# Shaping a nanobody against an SCP2 domain

The surface this nanobody covers is mostly helical, with a short loop alongside, and it mixes nonpolar side chains with charged and polar ones. It belongs to an SCP2 domain-containing protein from Chloroflexota.

Target sequence: MSIPFATPEWVAAFKDAINASAAYREAAKTWEGDFWFIVEPEAGQPDRERKLMYLDLWHGECREAFLAQDESERNPEFRIWAPAKNWRRVINREIDPIKALMTNQLRLKGNFAKIMRSVRAAQELVLCAASVPTQFD

Starting nanobody: QVQLQESGGGLVQAGGSLRLSCAASGSRVSDNLMGWYRQAPGKQREFVAISWETKISYAGSVKGRFTISRDNAKNTVYLQMNSLEPEDTAVYYCNVLGMFEQYWGQGTQVTVSA

Predicted structure:
Amino acid sequence: MSIPFATPEWVAAFKDAINASAAYREAAKTWEGDFWFIVEPEAGQPDRERKLMYLDLWHGECREAFLAQDESERNPEFRIWAPAKNWRRVINREIDPIKALMTNQLRLKGNFAKIMRSVRAAQELVLCAASVPTQFD
Amino acid sequence: QVQLQESGGGLVQAGGSLRLSCAASGSRVSDNLMGWYRQAPGKQREFVAISWETKISYAGSVKGRFTISRDNAKNTVYLQMNSLEPEDTAVYYCNVLGMFEQYWGQGTQVTVSA
């Protein structure tokens, strides 16, 4: 059964996939940092609400994950944002997450060099997202 | 099969310069994310520089001193290191970032004396 992307159910399934992944746990065992993963409305659809997914990633685990109503709910170290179509390309493994960051298909606020110390963790995180049966619009 | 061979390391006095080279085979440098990492004794491997076409990013500790570049005809990536400090002492590794994989060279030692 597919889960609509960037819904509370999807974020919960993503958290479960992260916490069940031995590969992510190993790759991210020293990682300390939390994220906004933000889905922006598509061009031509400015009335659609953006989606704010919060993830607290710590030592190979996801300690907290939820779909927030506004950015005041948390102040994470990193913000990554993009339209849904770009997130779909990354999650469907059509583009590597690091290449997506380098080409601004995923935009980043935060220390890029810190992410680059954990390239395997970023790749394994995307594979966790890819393991969630996902319905894209 | 992607293979990477670093060269150009050595002993240099603080304030000096070195240019590292990374010869690639089995893949074209023009088609890949190419990077440099380094690892000092007893420390984790850390990011130095990455390049994709004209887009480049550096670690803060080397920005303004190090320059990544590539020569597509020679299928080679370079790291020009200027104003070297003892803290730059490490084994330097060339890296190709593939689709959900990474390829590494064997490394070249850089030692910066006070």

Every structure and binding outcome here is a computational prediction, and none comes from an experiment. Residues are numbered sequentially along each chain, not by an antibody scheme.

At the start, the binder's CDR1 and CDR2 cover target Ile98, Lys99, Met102, Thr103 and Phe112. Framework residues Tyr37 and Phe47 meet target Met116, while CDR3 spans the target's loop at Arg93 to Asp96 and its helix at Val119 to Leu127. Each step starts from the best design so far and is compared with it.

## Step 1: L97V and F100L

What happens when two nonpolar CDR3 side chains shrink?

Prediction: The variant ranks far lower. Binder Leu97 originally touches target Asp96, Ile98 and Val119, and binder Phe100 lies against target Arg93, Pro97, Gln123, Val126 and Leu127. Smaller residues may underfill this surface, but the variant has no reliable pose to inspect.

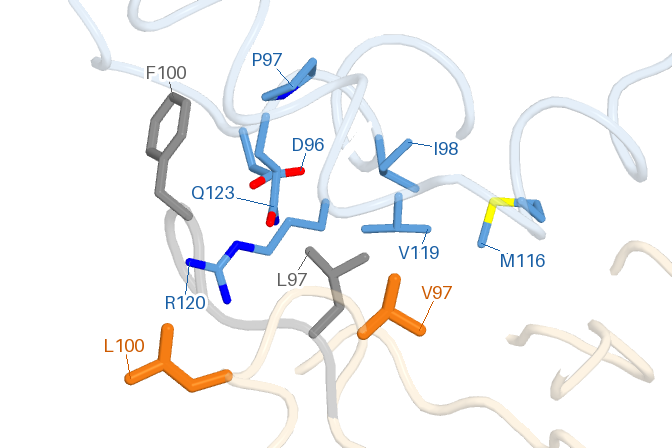
L97V and F100L overlaid on the earlier pose near target Pro97, Ile98 and Val119, with old side chains gray, new ones orange and target residues blue. In every panel, a dashed line is a polar contact in that particular model; the discussion ignores those that don't recur across predictions.

## Step 2: L97R and F100D

How do the same positions respond to charge?

Prediction: Binding is predicted to be much weaker. The binder cannot be placed with confidence, so its new contacts are unknown. Burying charges where leucine and phenylalanine meet nonpolar surface would probably be costly.

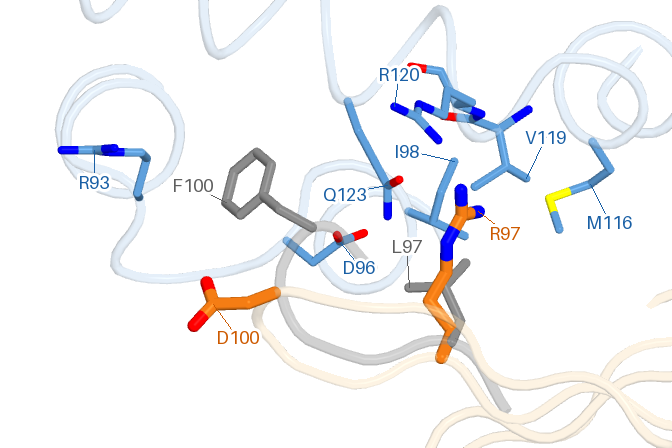
L97R and F100D overlaid on the earlier pose near target Arg93, Asp96 and Ile98.

## Step 3: W52F and E101S

What follows from a smaller ring in CDR2 and one less acid in CDR3?

Prediction: This pair is superior by the score, and both substitutions are carried forward. Binder Phe52 keeps tryptophan's contacts with target Lys99 and Thr103, and binder Ser101, like the glutamate, only grazes target Gln123. Binder Lys55 loses its packing against target Met102 and Thr103. These contacts do not explain the gain, and neither substitution can be credited alone.

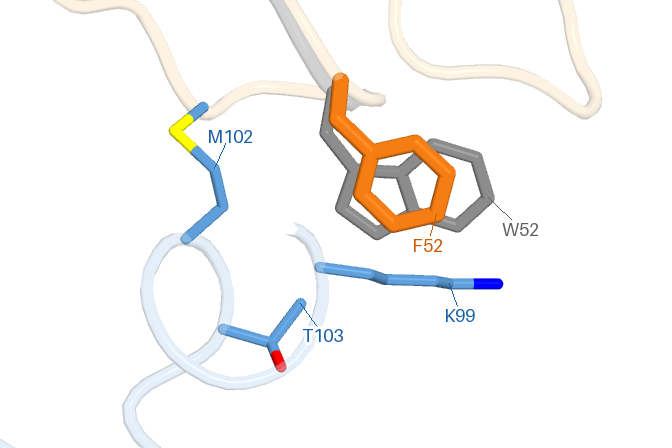
W52F beside target Lys99, Met102 and Thr103.

## Step 4: M99W and F100H

Suppose CDR3 carries tryptophan and histidine side by side: what changes?

Prediction: There is a large predicted loss. Binder Trp99 keeps methionine's contacts and adds target Arg93. Binder His100 hydrogen-bonds to target Arg93 and Arg120, but gives up phenylalanine's packing on target Pro97 and Val126 and its backbone hydrogen bond to target Asp96. The new polar contacts seem a poor exchange.

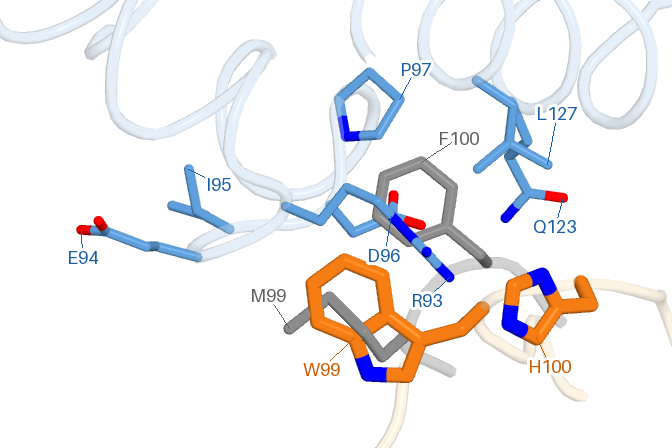
M99W and F100H near target Arg93, Asp96 and Leu127.

## Step 5: F52Y and L97R

What do a hydroxyl in CDR2 and an arginine in CDR3 bring?

Prediction: Together they are predicted to be strongly deleterious. Binder Tyr52 adds target Met102, but binder Arg97 loses target Ile98, keeping only Val119. Binder Phe100 also loses target Pro97 and its hydrogen bond to Asp96, suggesting that the arginine disturbs the loop around it.

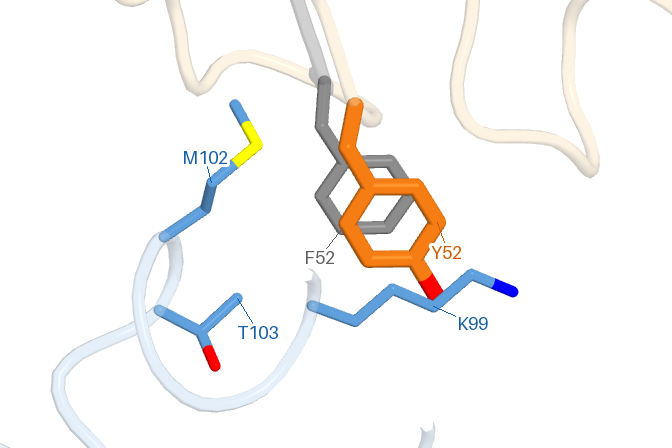
F52Y beside target Lys99, Met102 and Thr103.

## Step 6: F100Y and S101P

How does CDR3 fare with tyrosine followed by proline?

Prediction: The design is far inferior by the score. In place of phenylalanine's broad contacts, binder Tyr100 merely brushes target Gln123, and binder Pro101 makes no lasting contact. Binder Leu97 and Met99 lose packing too. Proline's restricted backbone may reshape the loop, though its effect is not isolated.

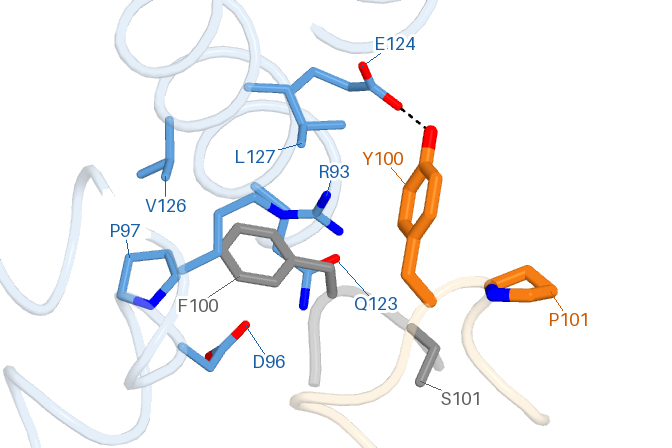
F100Y and S101P near target Asp96, Gln123 and Leu127.

## Step 7: F52W and F100Y

And if that tyrosine comes with a return to tryptophan in CDR2?

Prediction: The variant ranks lower. Binder Trp52 trades target Thr103 for Met102. Binder Tyr100 loses target Pro97 and Val126, and its backbone hydrogen bond moves from target Asp96 to Arg120. Either the reversal or the shifted CDR3 could be responsible.

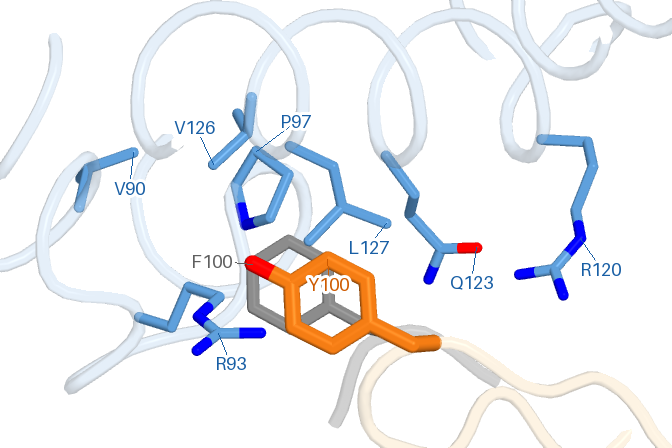
F100Y among target Arg93, Pro97, Arg120 and Leu127.

## Step 8: M99F and Q102E

What comes of adding a ring and an acid to CDR3?

Prediction: This design is predicted to bind much more weakly. Binder Phe99 keeps target Ile95 and exchanges Asp96 for Arg93 and Glu94. Binder position 102 moves from target Val119 to Arg120. An acid beside arginine looks attractive, so the contacts offer no clear explanation.

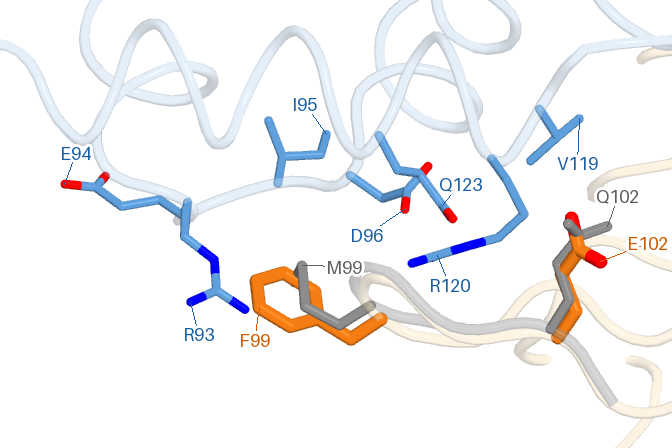
M99F and Q102E near target Ile95, Val119 and Arg120.

## Step 9: I50V and G98S

Does it matter if CDR2 loses a methyl group and a CDR3 glycine becomes serine?

Prediction: The pair is predicted to be neutral and is not kept. Binder Val50 retains target Met102 and adds Met116, so nonpolar packing survives. Binder Ser98 makes no consistent contact, but the glycine had little to lose.

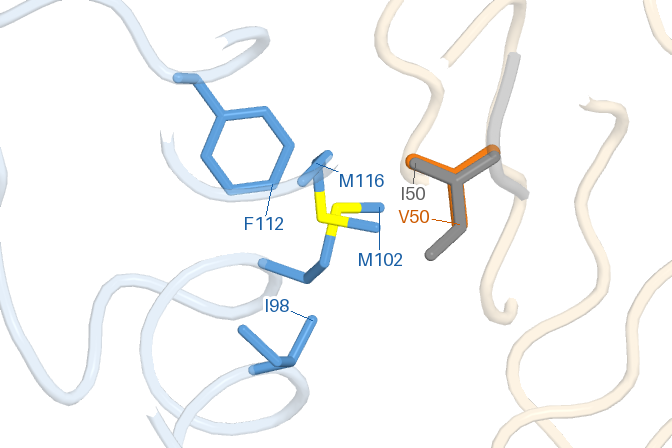
I50V among target Met102, Phe112 and Met116.

## Step 10: F52Y and K55T

What do two hydroxyl-bearing residues do for CDR2?

Prediction: The ranking is about the same, and neither is retained. Binder Tyr52 adds a hydrogen bond to target Lys99, and binder Thr55 rests on target Met102, which lysine only skims. The new bond may simply replace one made to water.

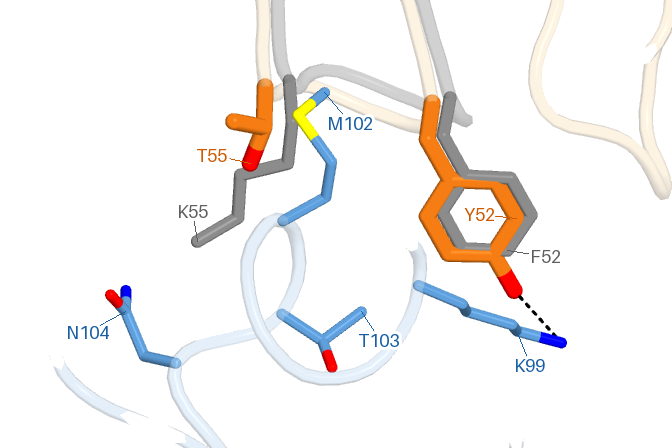
F52Y and K55T beside target Lys99, Met102 and Thr103.

## Step 11: L33R and F100L

What if CDR1 gains a charge while CDR3 gives up a ring?

Prediction: A large predicted loss follows. Binder Leu33 had touched target Ile98 and Lys99, but no trustworthy pose shows what arginine does there. F100L has now appeared twice in designs that cannot be placed, each time with another substitution.

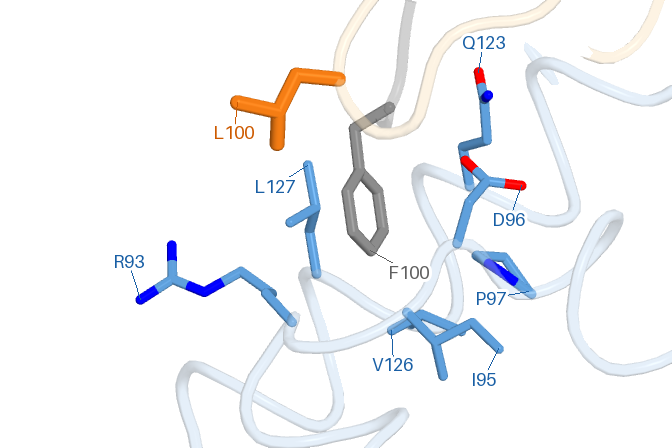
F100L overlaid on the earlier pose near target Pro97, Val126 and Leu127.

## Step 12: K55T and M99F

How do threonine in CDR2 and phenylalanine in CDR3 behave together?

Prediction: They are about level by the score and are not adopted. Binder Thr55 again meets target Met102, while binder Phe99 keeps target Ile95 and swaps Asp96 for Arg93. M99F is tolerable here, which casts suspicion on Q102E in step 8 without proving its role.

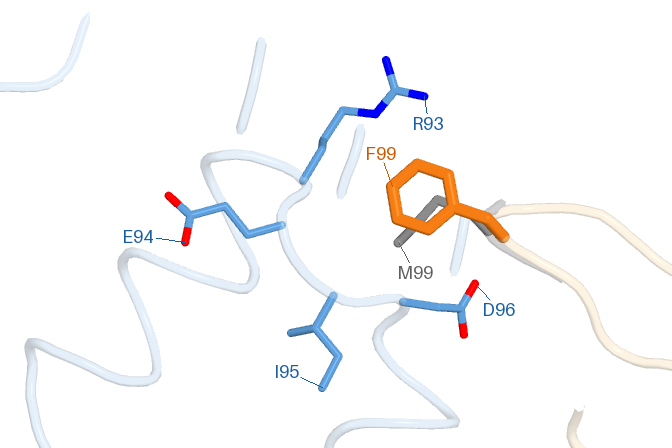
M99F beside target Arg93, Ile95 and Asp96.

## Step 13: L33P and F100Y

What happens when proline in CDR1 accompanies tyrosine in CDR3?

Prediction: Predicted binding is essentially unchanged, so the best design so far stands. Binder Pro33 keeps target Lys99 and trades Ile98 for Met102. This time binder Tyr100 preserves nearly all of phenylalanine's contacts, including the backbone hydrogen bond to target Asp96. How the ring sits may matter more than its hydroxyl.

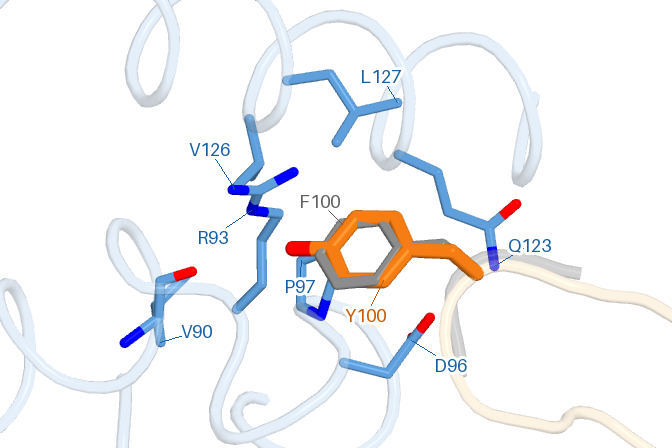
F100Y among target Asp96, Pro97, Val126 and Leu127.

## Step 14: L33N and I50V

What is the effect of an amide in CDR1 alongside valine in CDR2?

Prediction: The combination ranks far lower. Binder Asn33 scarcely reaches target Ile98 and Lys99, where leucine packed. Binder Val50 contacts target Met102 and Met116 as in the neutral step 9, so lost packing at position 33 is the likelier cause.

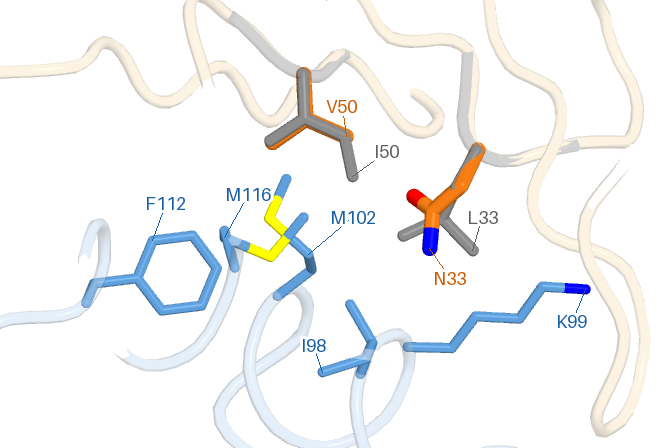
L33N and I50V near target Ile98, Met102 and Met116.

## Step 15: L33F and G98N

How about a ring in CDR1, with asparagine replacing the CDR3 glycine?

Prediction: Much weaker binding is predicted. Binder Phe33 exchanges target Ile98 for Met102, and binder Asn98 only grazes target Gln123. Binder Phe52 loses target Thr103, while binder Phe100 loses target Pro97 and its bond to Asp96. Added bulk at either site may displace the loops.

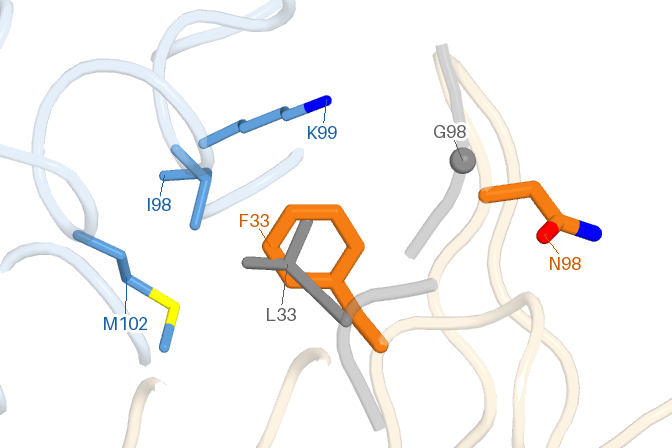
L33F and G98N with target Ile98, Lys99 and Met102.

## Step 16: L33Y and G98K

What do tyrosine and lysine do at those same sites?

Prediction: They are predicted to be strongly deleterious. Binder Tyr33 hydrogen-bonds to the backbone of target Lys99 but leaves Ile98, and binder Lys98 makes only glancing contacts. Binder Tyr37, Phe52 and Leu97 all lose some packing, which again suggests crowding.

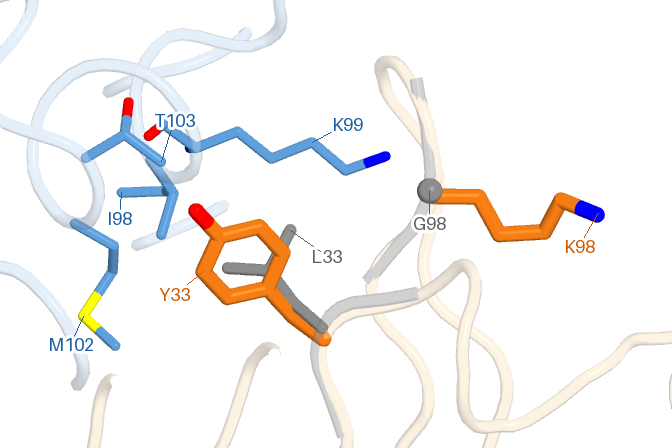
L33Y and G98K with target Ile98, Lys99 and Met102.

## Step 17: K55L and S57K

What if CDR2 swaps a lysine for leucine and gains a lysine nearby?

Prediction: The design is predicted to bind more tightly, and both substitutions are carried forward. Binder Leu55 lies against target Met102 and Thr103, where lysine made little contact. Binder Lys57 keeps serine's contact with target Phe112 and adds Met102, plausibly through its hydrocarbon stem. Better coverage of this patch may explain the joint gain.

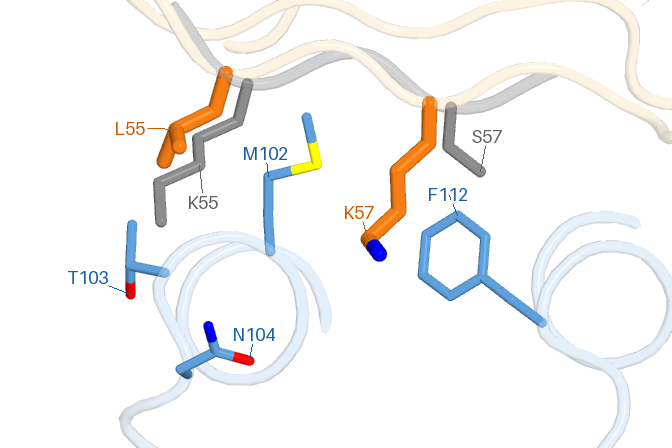
K55L and S57K beside target Met102, Thr103 and Phe112.

## Step 18: I56V and L97S

What results from trimming a side chain in each of CDR2 and CDR3?

Prediction: The variant is inferior by the score. Binder position 56 hardly touches target Met102 either way, whereas binder Ser97 loses leucine's contacts with target Ile98 and Val119. Binder Phe100 also loses target Pro97 and its bond to Asp96, making L97S the more probable cause.

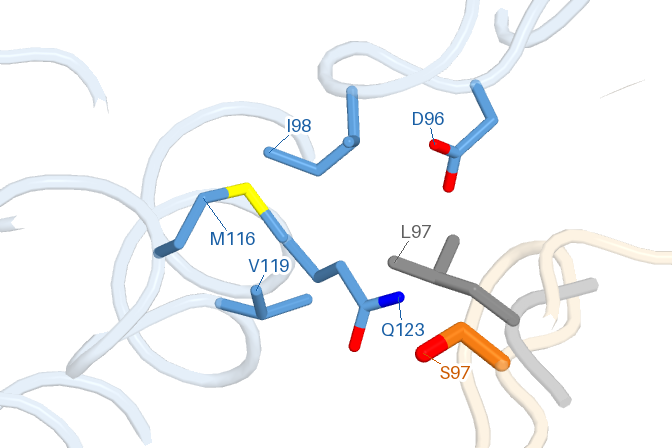
L97S near target Asp96, Ile98 and Val119.

## The design with W52F, K55L, S57K and E101S

The best design overall combines steps 3 and 17. It ranks far higher than the start, and its interface is predicted with confidence.

Final nanobody: QVQLQESGGGLVQAGGSLRLSCAASGSRVSDNLMGWYRQAPGKQREFVAISFETLIKYAGSVKGRFTISRDNAKNTVYLQMNSLEPEDTAVYYCNVLGMFSQYWGQGTQVTVSA

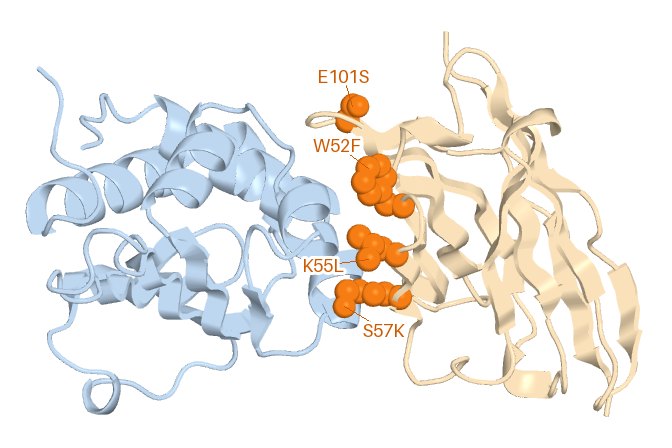
The final complex, with the target pale blue, the binder pale orange and the side chains from W52F, K55L, S57K and E101S as orange spheres.

So what does this target want from a binder? Since substitutions come in pairs, preferences at single positions are inferences.

In CDR3, the predictions favor leucine at 97 against target Ile98 and Val119. They favor phenylalanine at 100, with its ring on target Pro97, Val126 and Leu127 and its backbone bonded to target Asp96. Tyrosine is tolerated there only in the variant that preserves this arrangement. Binder position 99 accepts methionine or phenylalanine beside target Ile95.

Across target Lys99, Met102, Thr103 and Phe112, the predictions favor nonpolar coverage. The binder supplies it with a compact residue such as leucine at 33, isoleucine or valine at 50, phenylalanine or tyrosine at 52, and Leu55 together with Lys57. Framework Tyr37 and Phe47 cover target Met116, although neither is varied.

The predictions argue against shrinking or charging binder positions 97 and 100, and against polar or aromatic residues at 33. Larger residues at 98, proline at 101 and glutamate at 102 are also suspect. On this surface, an extra hydrogen bond is not expected to make up for lost packing.